Scientist: How does a nanobody grip a site where a strand's greasy side chains lie among charged helices and loops? The target is a bacterial DUF2023 domain-containing protein, possibly just one domain of it.

Target sequence: MELFKNLIYEYKKGMRDLALYTCESDLVEEFIIILEKMKIQYLFINLPKNKSNLFFGNPFCLEIVRRFSNKELSKLSPYEDFILGIMLGYSRNEQYHRVLSRI

Starting nanobody: QVQLQESGGGLVQAGDSLRLSCAASGRTVIPALMGWFRQAPGKEREFVAASATGSTIADSVKGRFTISRNNAKNTVYLQMNSLKPEDTAVYYCVAADLYRPEVSRSEEGFDYWGQGTQVTVSS

This is the structural model for those sequences.
Amino acid sequence: MELFKNLIYEYKKGMRDLALYTCESDLVEEFIIILEKMKIQYLFINLPKNKSNLFFGNPFCLEIVRRFSNKELSKLSPYEDFILGIMLGYSRNEQYHRVLSRI
Amino acid sequence: QVQLQESGGGLVQAGDSLRLSCAASGRTVIPALMGWFRQAPGKEREFVAASATGSTIADSVKGRFTISRNNAKNTVYLQMNSLKPEDTAVYYCVAADLYRPEVSRSEEGFDYWGQGTQVTVSS
């Protein structure tokens, strides 16, 4: 819960455009209730082994995620993976090296 | 590629109940929002109900209709009690991948539409 609320704080302060929170699928509703009360846009994706990825934040970032070729993030193309890493606010230099090693 | 399939419509008498079902298929993303619109003859489509974690019901059917979801089946249900002739309409199942709070009661808030199921309430 503390990590999730920190992601909301960062989004509200403009420190990130897109947040990703991974949780057990049977717990995702608890976090969605919070996002709905705060009127934050979101989508979520169920994954194998009772896991869900909950994305929330900027509507344009969410549309980009919705259009990804695969629901499992490990199976994204190198360019999709790069776009996601940049949107999530990961170290830019690490993302540059990562995509160049894969294309 | 997403298909919404409604079921449960039909002809009933005033005061009766019906339960509509709608199942989403052809997808792995869980719809953040599922719901129902209706269109009576000669009228525009109107919002009936939608369900995310909470439910939103149109004022005209409040107290008579309820909405629920089974996320394991990607299915939404509309329980319609105390039906009146003015409830006669084609009922459309709707769904959205994204929860868009500013438009969650309008057509812009929904990405997918079913073919509709006829509900006819005779006096």

Colleague: It has to cover nonpolar surface while finding partners for the polar groups it buries. Every structure and outcome here is computed from models of the complex, not measured. Numbering runs sequentially along each chain, without an antibody scheme, and each step edits the incumbent, the best binder so far.

Scientist: Take L98H in CDR3. The binder's leucine rests against target L43, L62 and R66. What does histidine do?

Colleague: Predicted affinity is lower, and the complex has no reliable pose. A flat, polar ring probably suits two leucines and an arginine's hydrocarbon stem poorly.

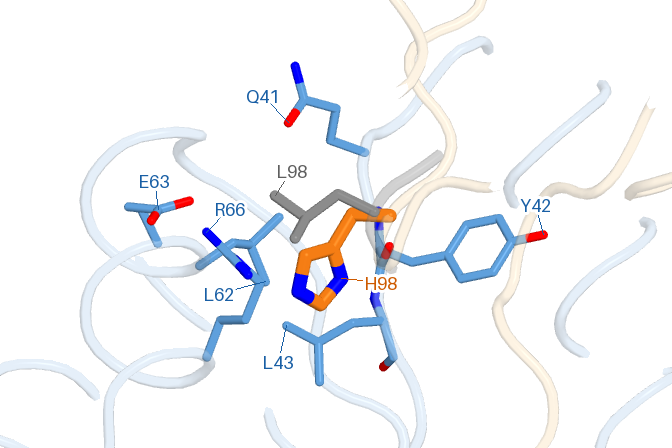
L98H overlaid on the earlier pose near target L43, L62 and R66, with the old side chain gray, the new one orange and target residues blue. These views use one predicted model apiece and draw its polar contacts as dashes; the text goes by what most predictions agree on, which may be fewer bonds.

Scientist: And L98N, facing those same three target residues?

Colleague: This too lowers predicted affinity, leaving the binder's placement uncertain. Asparagine branches much as leucine does, but its amide likely gives up water without finding hydrogen bonds in return.

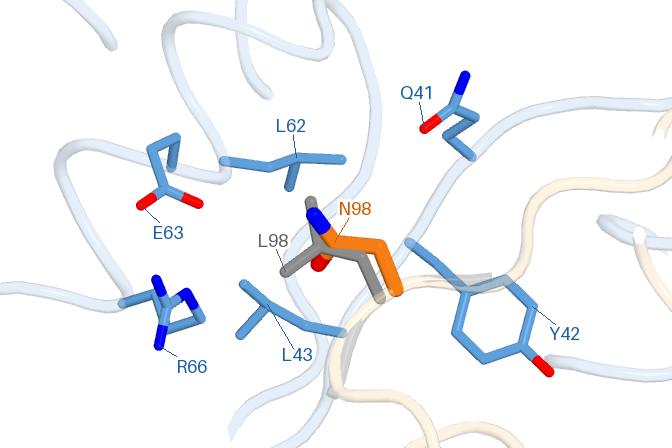
L98N beside target L43, L62 and R66.

Scientist: What about T53K with L98P? Besides that leucine, this replaces a CDR2 threonine that touches target E29, I32, I33 and E36, with side-chain and backbone hydrogen bonds to E36.

Colleague: The pair has lower predicted affinity. Without a dependable pose, there is no telling whether lysine reaches the glutamates, and this step cannot divide the blame.

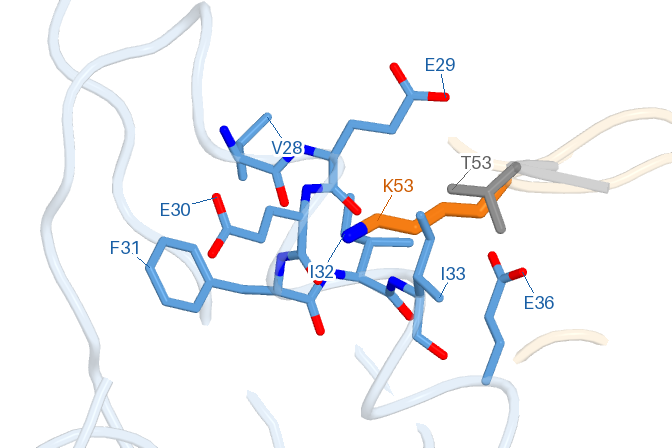
T53K overlaid on the earlier pose near target E29, I32, I33 and E36.

Scientist: Suppose L98Q comes with Y99N. Next to the leucine's patch, binder Y99 lies against target E36 and Y42, and its backbone hydrogen-bonds to that of Y42.

Colleague: Predicted affinity falls, and no trustworthy arrangement emerges. Two amides plausibly supply too little nonpolar surface, though either edit could be responsible.

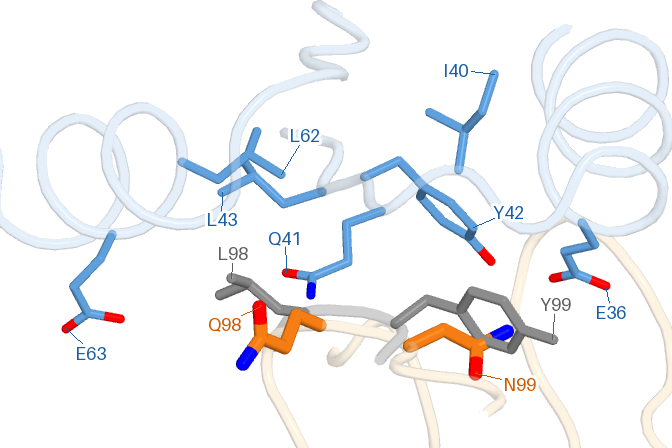
L98Q and Y99N overlaid on the earlier pose near target E36, Y42, L43 and L62.

Scientist: What does L98P do alone, where leucine meets target L43, L62 and R66?

Colleague: It lowers predicted affinity, so the starting design remains the incumbent. The pose is unresolved. Proline has less reach and restricts the backbone, which may distort the loop.

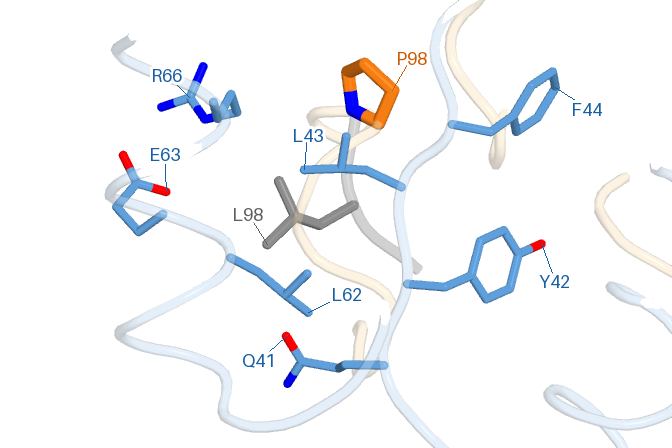
L98P overlaid on the earlier pose near target L43, L62 and R66.

Scientist: And L98I, against that same patch?

Colleague: Predicted affinity is much higher, and this becomes the incumbent. I98 touches the same three target residues, while binder R100 gains a salt bridge to target E63 and binder E102 a hydrogen bond to target Q41. Isoleucine stays hydrophobic but branches closer to the backbone, which favors extended conformations. That may set the loop so that its neighbors reach their partners.

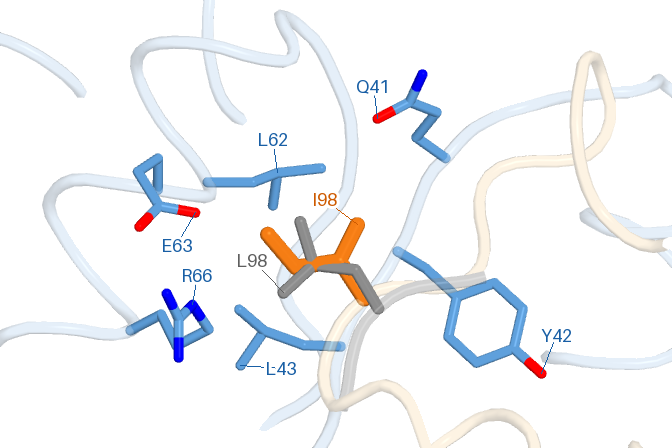
L98I beside target L43, L62, E63 and R66.

Scientist: In CDR2, binder A52 only grazes target E36 and Y42. How does A52Y fare?

Colleague: Its predicted affinity is lower. The tyrosine leans on target E36, but binder T53 loses its backbone hydrogen bond there, and binder P101 and E102 lose their respective packing and hydrogen bond with target Q41. The ring seems to nudge the binder out of position.

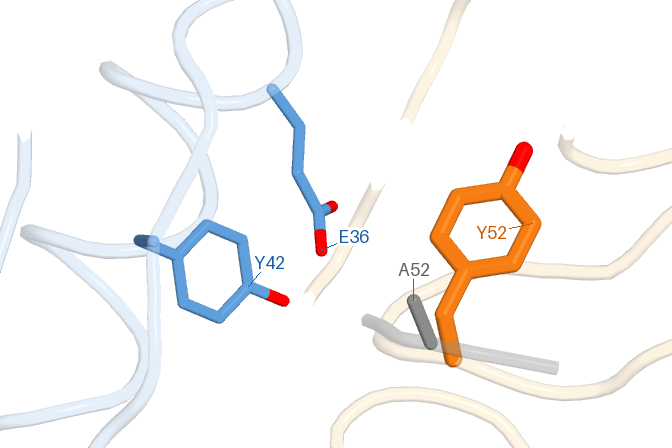
A52Y beside target E36 and Y42.

Scientist: Consider G54D with R100Y. Binder G54 skims target E36. Binder R100 contacts target Q41 and bridges to E63, while sitting near the like charge of R66.

Colleague: Together they give lower predicted affinity. D54 still hardly reaches target E36, and Y100 lies against target Q41 and P59. The salt bridge is gone, as is binder E102's hydrogen bond. Those losses may outweigh any relief of repulsion, although placing an acid near E36 could also hurt.

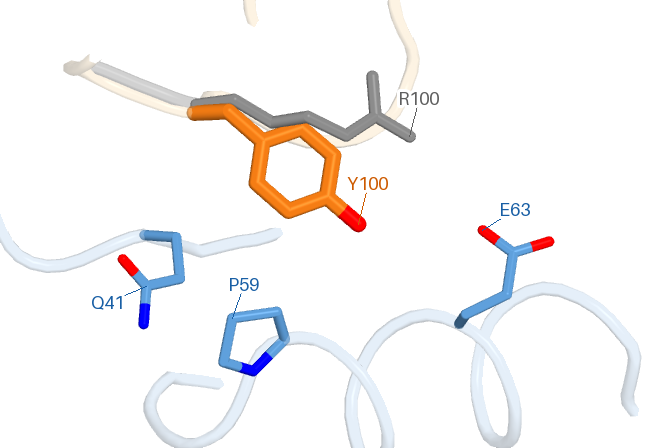
R100Y beside target Q41, P59 and E63.

Scientist: In the incumbent's CDR1, T28 just brushes target I45 and K71. What comes of T28Q?

Colleague: Predicted affinity is about the same, so the incumbent keeps threonine. Glutamine does settle against target K71, but contact between two flexible polar side chains may be worth little.

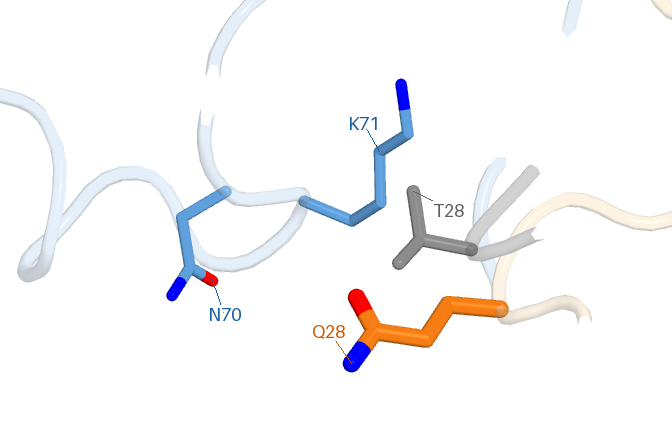
T28Q beside target N70 and K71.

Scientist: How about I98L with Y99M? The isoleucine covers target L43, L62 and R66, and the tyrosine meets target E36 and Y42, pairing backbones with the latter.

Colleague: Predicted affinity drops sharply, with no convincing pose. Undoing the isoleucine edit probably explains at least part of that, and methionine's own effect is unknown.

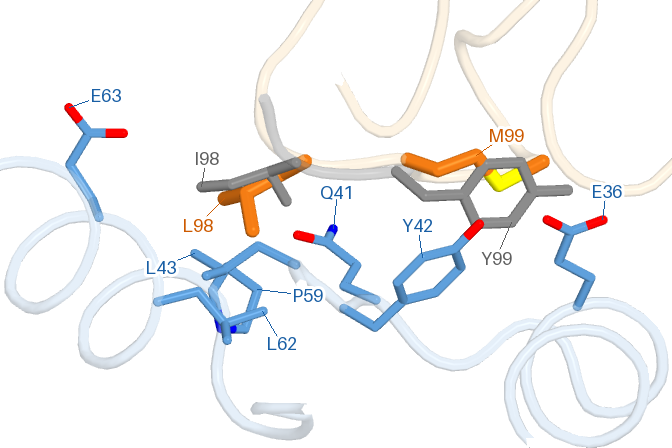
I98L and Y99M overlaid on the earlier pose near target E36, Y42, L43 and L62.

Scientist: Now A32Y with T53L. Binder A32 sits against target Y42, and binder T53 lies along the target helix, hydrogen-bonded to E36.

Colleague: That gives far lower predicted affinity, and the binder cannot be placed with confidence. Tyrosine may crowd a space suited to alanine, and leucine lacks threonine's hydroxyl. Either could account for it.

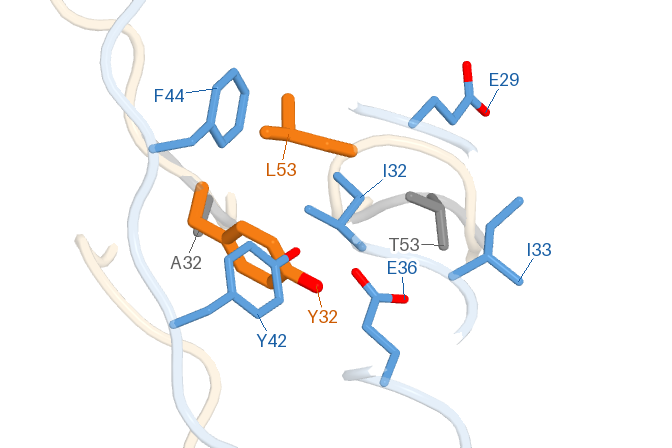
A32Y and T53L overlaid on the earlier pose near target I32, I33, E36 and Y42.

Scientist: Binder D97 lies against target R66 and forms a salt bridge with it. What happens with D97N?

Colleague: Predicted affinity is much lower. N97 still touches the arginine, but the salt bridge disappears. Since the two side chains are nearly the same size and shape, the negative charge is very likely what matters.

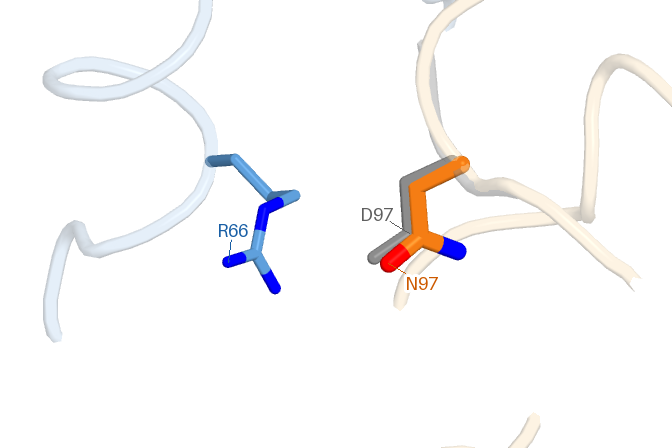
D97N beside target R66.

Scientist: What of I98L with Y99D? Again these replace the isoleucine on target L43, L62 and R66 and the tyrosine on target E36 and Y42.

Colleague: The result is far lower predicted affinity and an uncertain pose. Aspartate removes the ring and could repel target E36, but the return to leucine prevents any separate verdict on it.

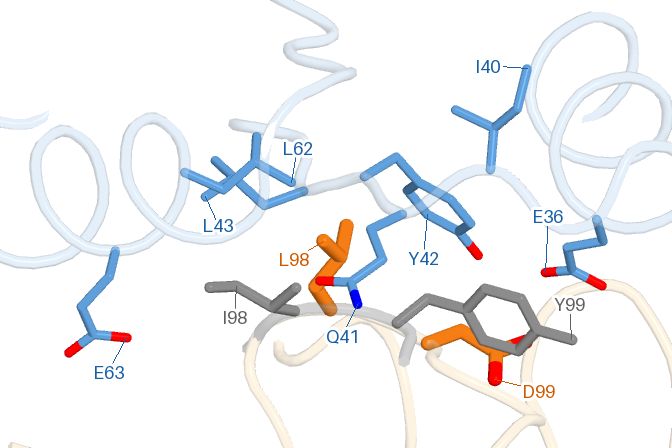
I98L and Y99D overlaid on the earlier pose near target E36, Y42, L43 and L62.

Scientist: And I30Y with D97N? Binder I30 contacts target F44 and N46, while binder D97 bridges to target R66.

Colleague: Against the incumbent, predicted affinity is lower. Y30 retains target F44 but loses N46, and N97 again has contact without a salt bridge. The missing charge is a likely cause, while tyrosine's effect alone is untested.

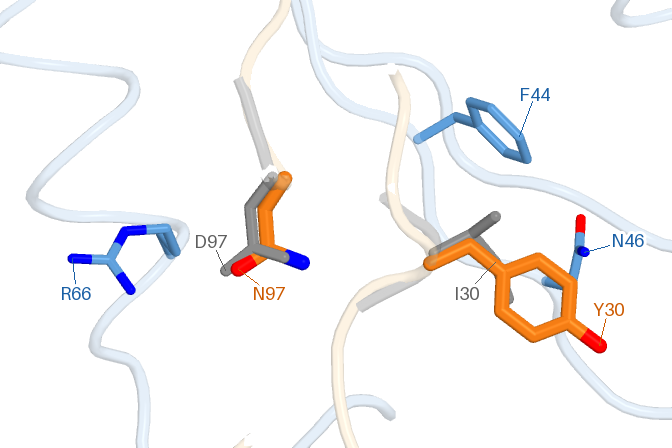
I30Y and D97N beside target F44, N46 and R66.

Scientist: What does I98R do, where isoleucine lies on target L43, L62 and R66?

Colleague: Predicted affinity falls steeply, and the binder has no well-defined placement. Although target E63 is nearby, arginine probably pays heavily for bringing a positive charge onto two leucines and next to another arginine. The incumbent still carries only L98I.

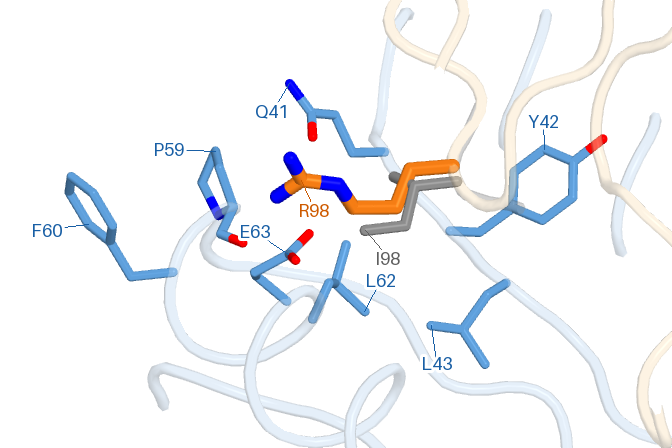
I98R overlaid on the earlier pose near target L43, L62 and E63.

Scientist: Consider T28Y with V29I in CDR1. The threonine makes only glancing contact with target I45 and K71, and the valine rests on I45.

Colleague: Predicted affinity is higher, and both edits join the incumbent. Y28 lies against target I45, N70 and K71 and hydrogen-bonds to the backbone of F68. I29 keeps target I45 and also reaches R66. The larger side chains appear to fill unused space, with tyrosine offering both a broad ring and a hydroxyl, but neither edit can be credited alone.

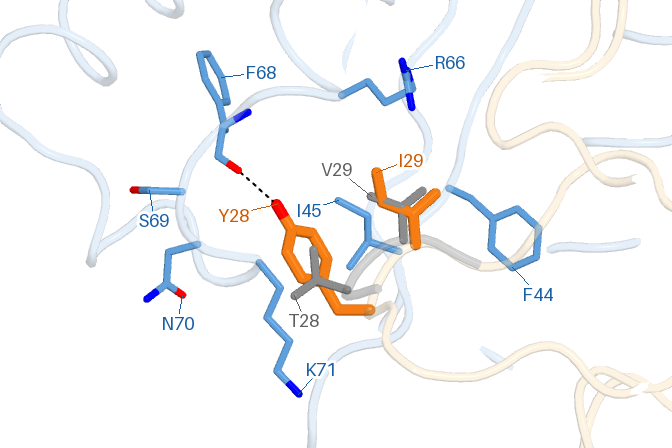
T28Y and V29I beside target I45, R66, F68, N70 and K71.

Scientist: How does D97E fare, at the aspartate that touches and bridges to target R66?

Colleague: Predicted affinity is essentially unchanged, so aspartate stays. E97 keeps both the contact and the salt bridge, though binder E102 loses its hydrogen bond to target Q41. Set beside D97N, this suggests that charge matters more here than exact length.

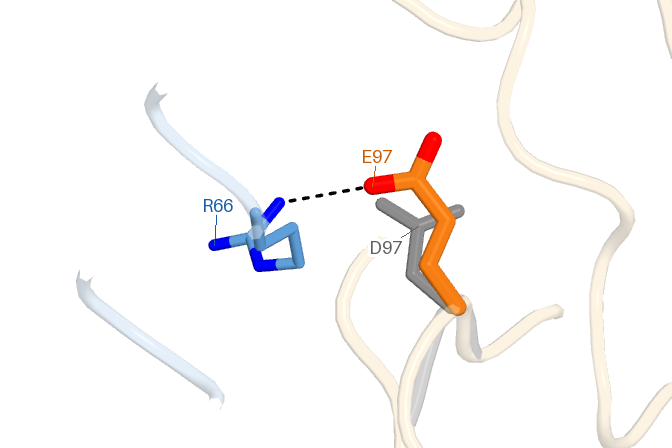
D97E beside target R66.

Scientist: And I30V? In the incumbent, I30 rests against target F44 and N46, and its backbone hydrogen-bonds to that of F44.

Colleague: It raises predicted affinity and becomes the incumbent. V30 has the same partners and the same backbone bond, so the contacts do not explain the gain. Perhaps a smaller side chain that still favors an extended backbone sits more easily against the strand.

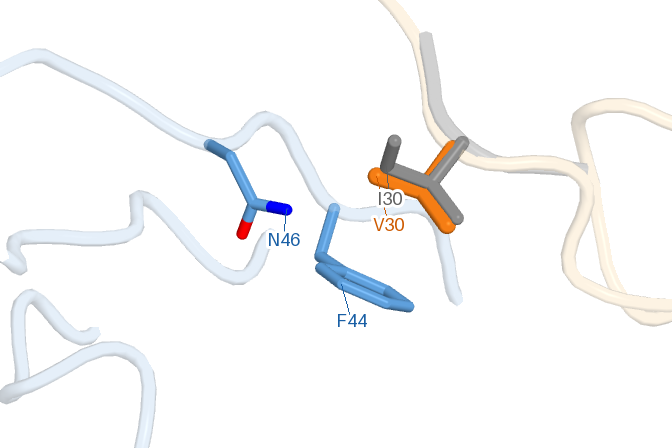
I30V beside target F44 and N46.

Scientist: Which design comes out best overall?

Colleague: The one carrying T28Y, V29I, I30V and L98I. Its predicted affinity is far higher than that of the start, and its interface is modelled with confidence.

Final nanobody: QVQLQESGGGLVQAGDSLRLSCAASGRYIVPALMGWFRQAPGKEREFVAASATGSTIADSVKGRFTISRNNAKNTVYLQMNSLKPEDTAVYYCVAADIYRPEVSRSEEGFDYWGQGTQVTVSS

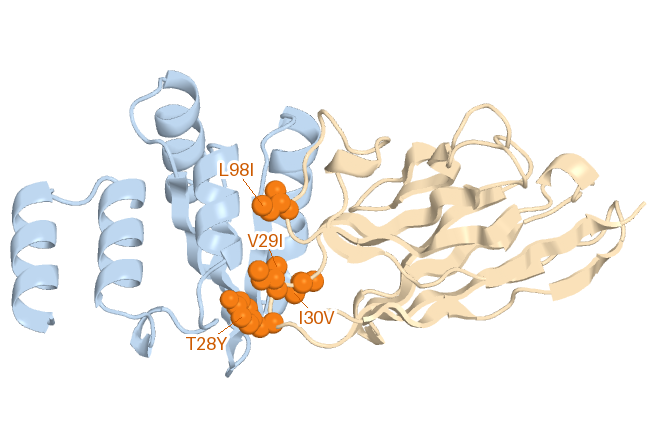
The whole final complex, with the target pale blue, the binder pale orange and the side chains that differ from the start as orange spheres.

Scientist: So what does this target want from a binder?

Colleague: The predictions favor backbone hydrogen bonds to the target strand, from binder Y99 to Y42 and from binder V30 to F44, with well-fitted nonpolar side chains around them. Shape matters: at binder 98, over target L43 and L62, isoleucine is strongly preferred to leucine, and at binder 30 valine is preferred to isoleucine. Binder Y28 and I29, favored as a pair, cover target I45 and extend the interface toward the neighboring loop and helix.

They also favor an acid at binder 97, either aspartate or glutamate, facing target R66. In the final model that arginine also takes a salt bridge from binder D111 and a hydrogen bond from binder Y112. Elsewhere, binder T53 bonds to target E36, binder R100 to target E63, and binder E102 to target Q41.

They disfavor polar, positively charged or proline residues at binder 98, a neutral amide at 97, and a bulky ring at 52. Replacements of binder A32, T53, G54, Y99 and R100 appear only in paired edits, all with lower predicted affinity, so keeping those residues is the cautious choice, although their individual worth is unresolved.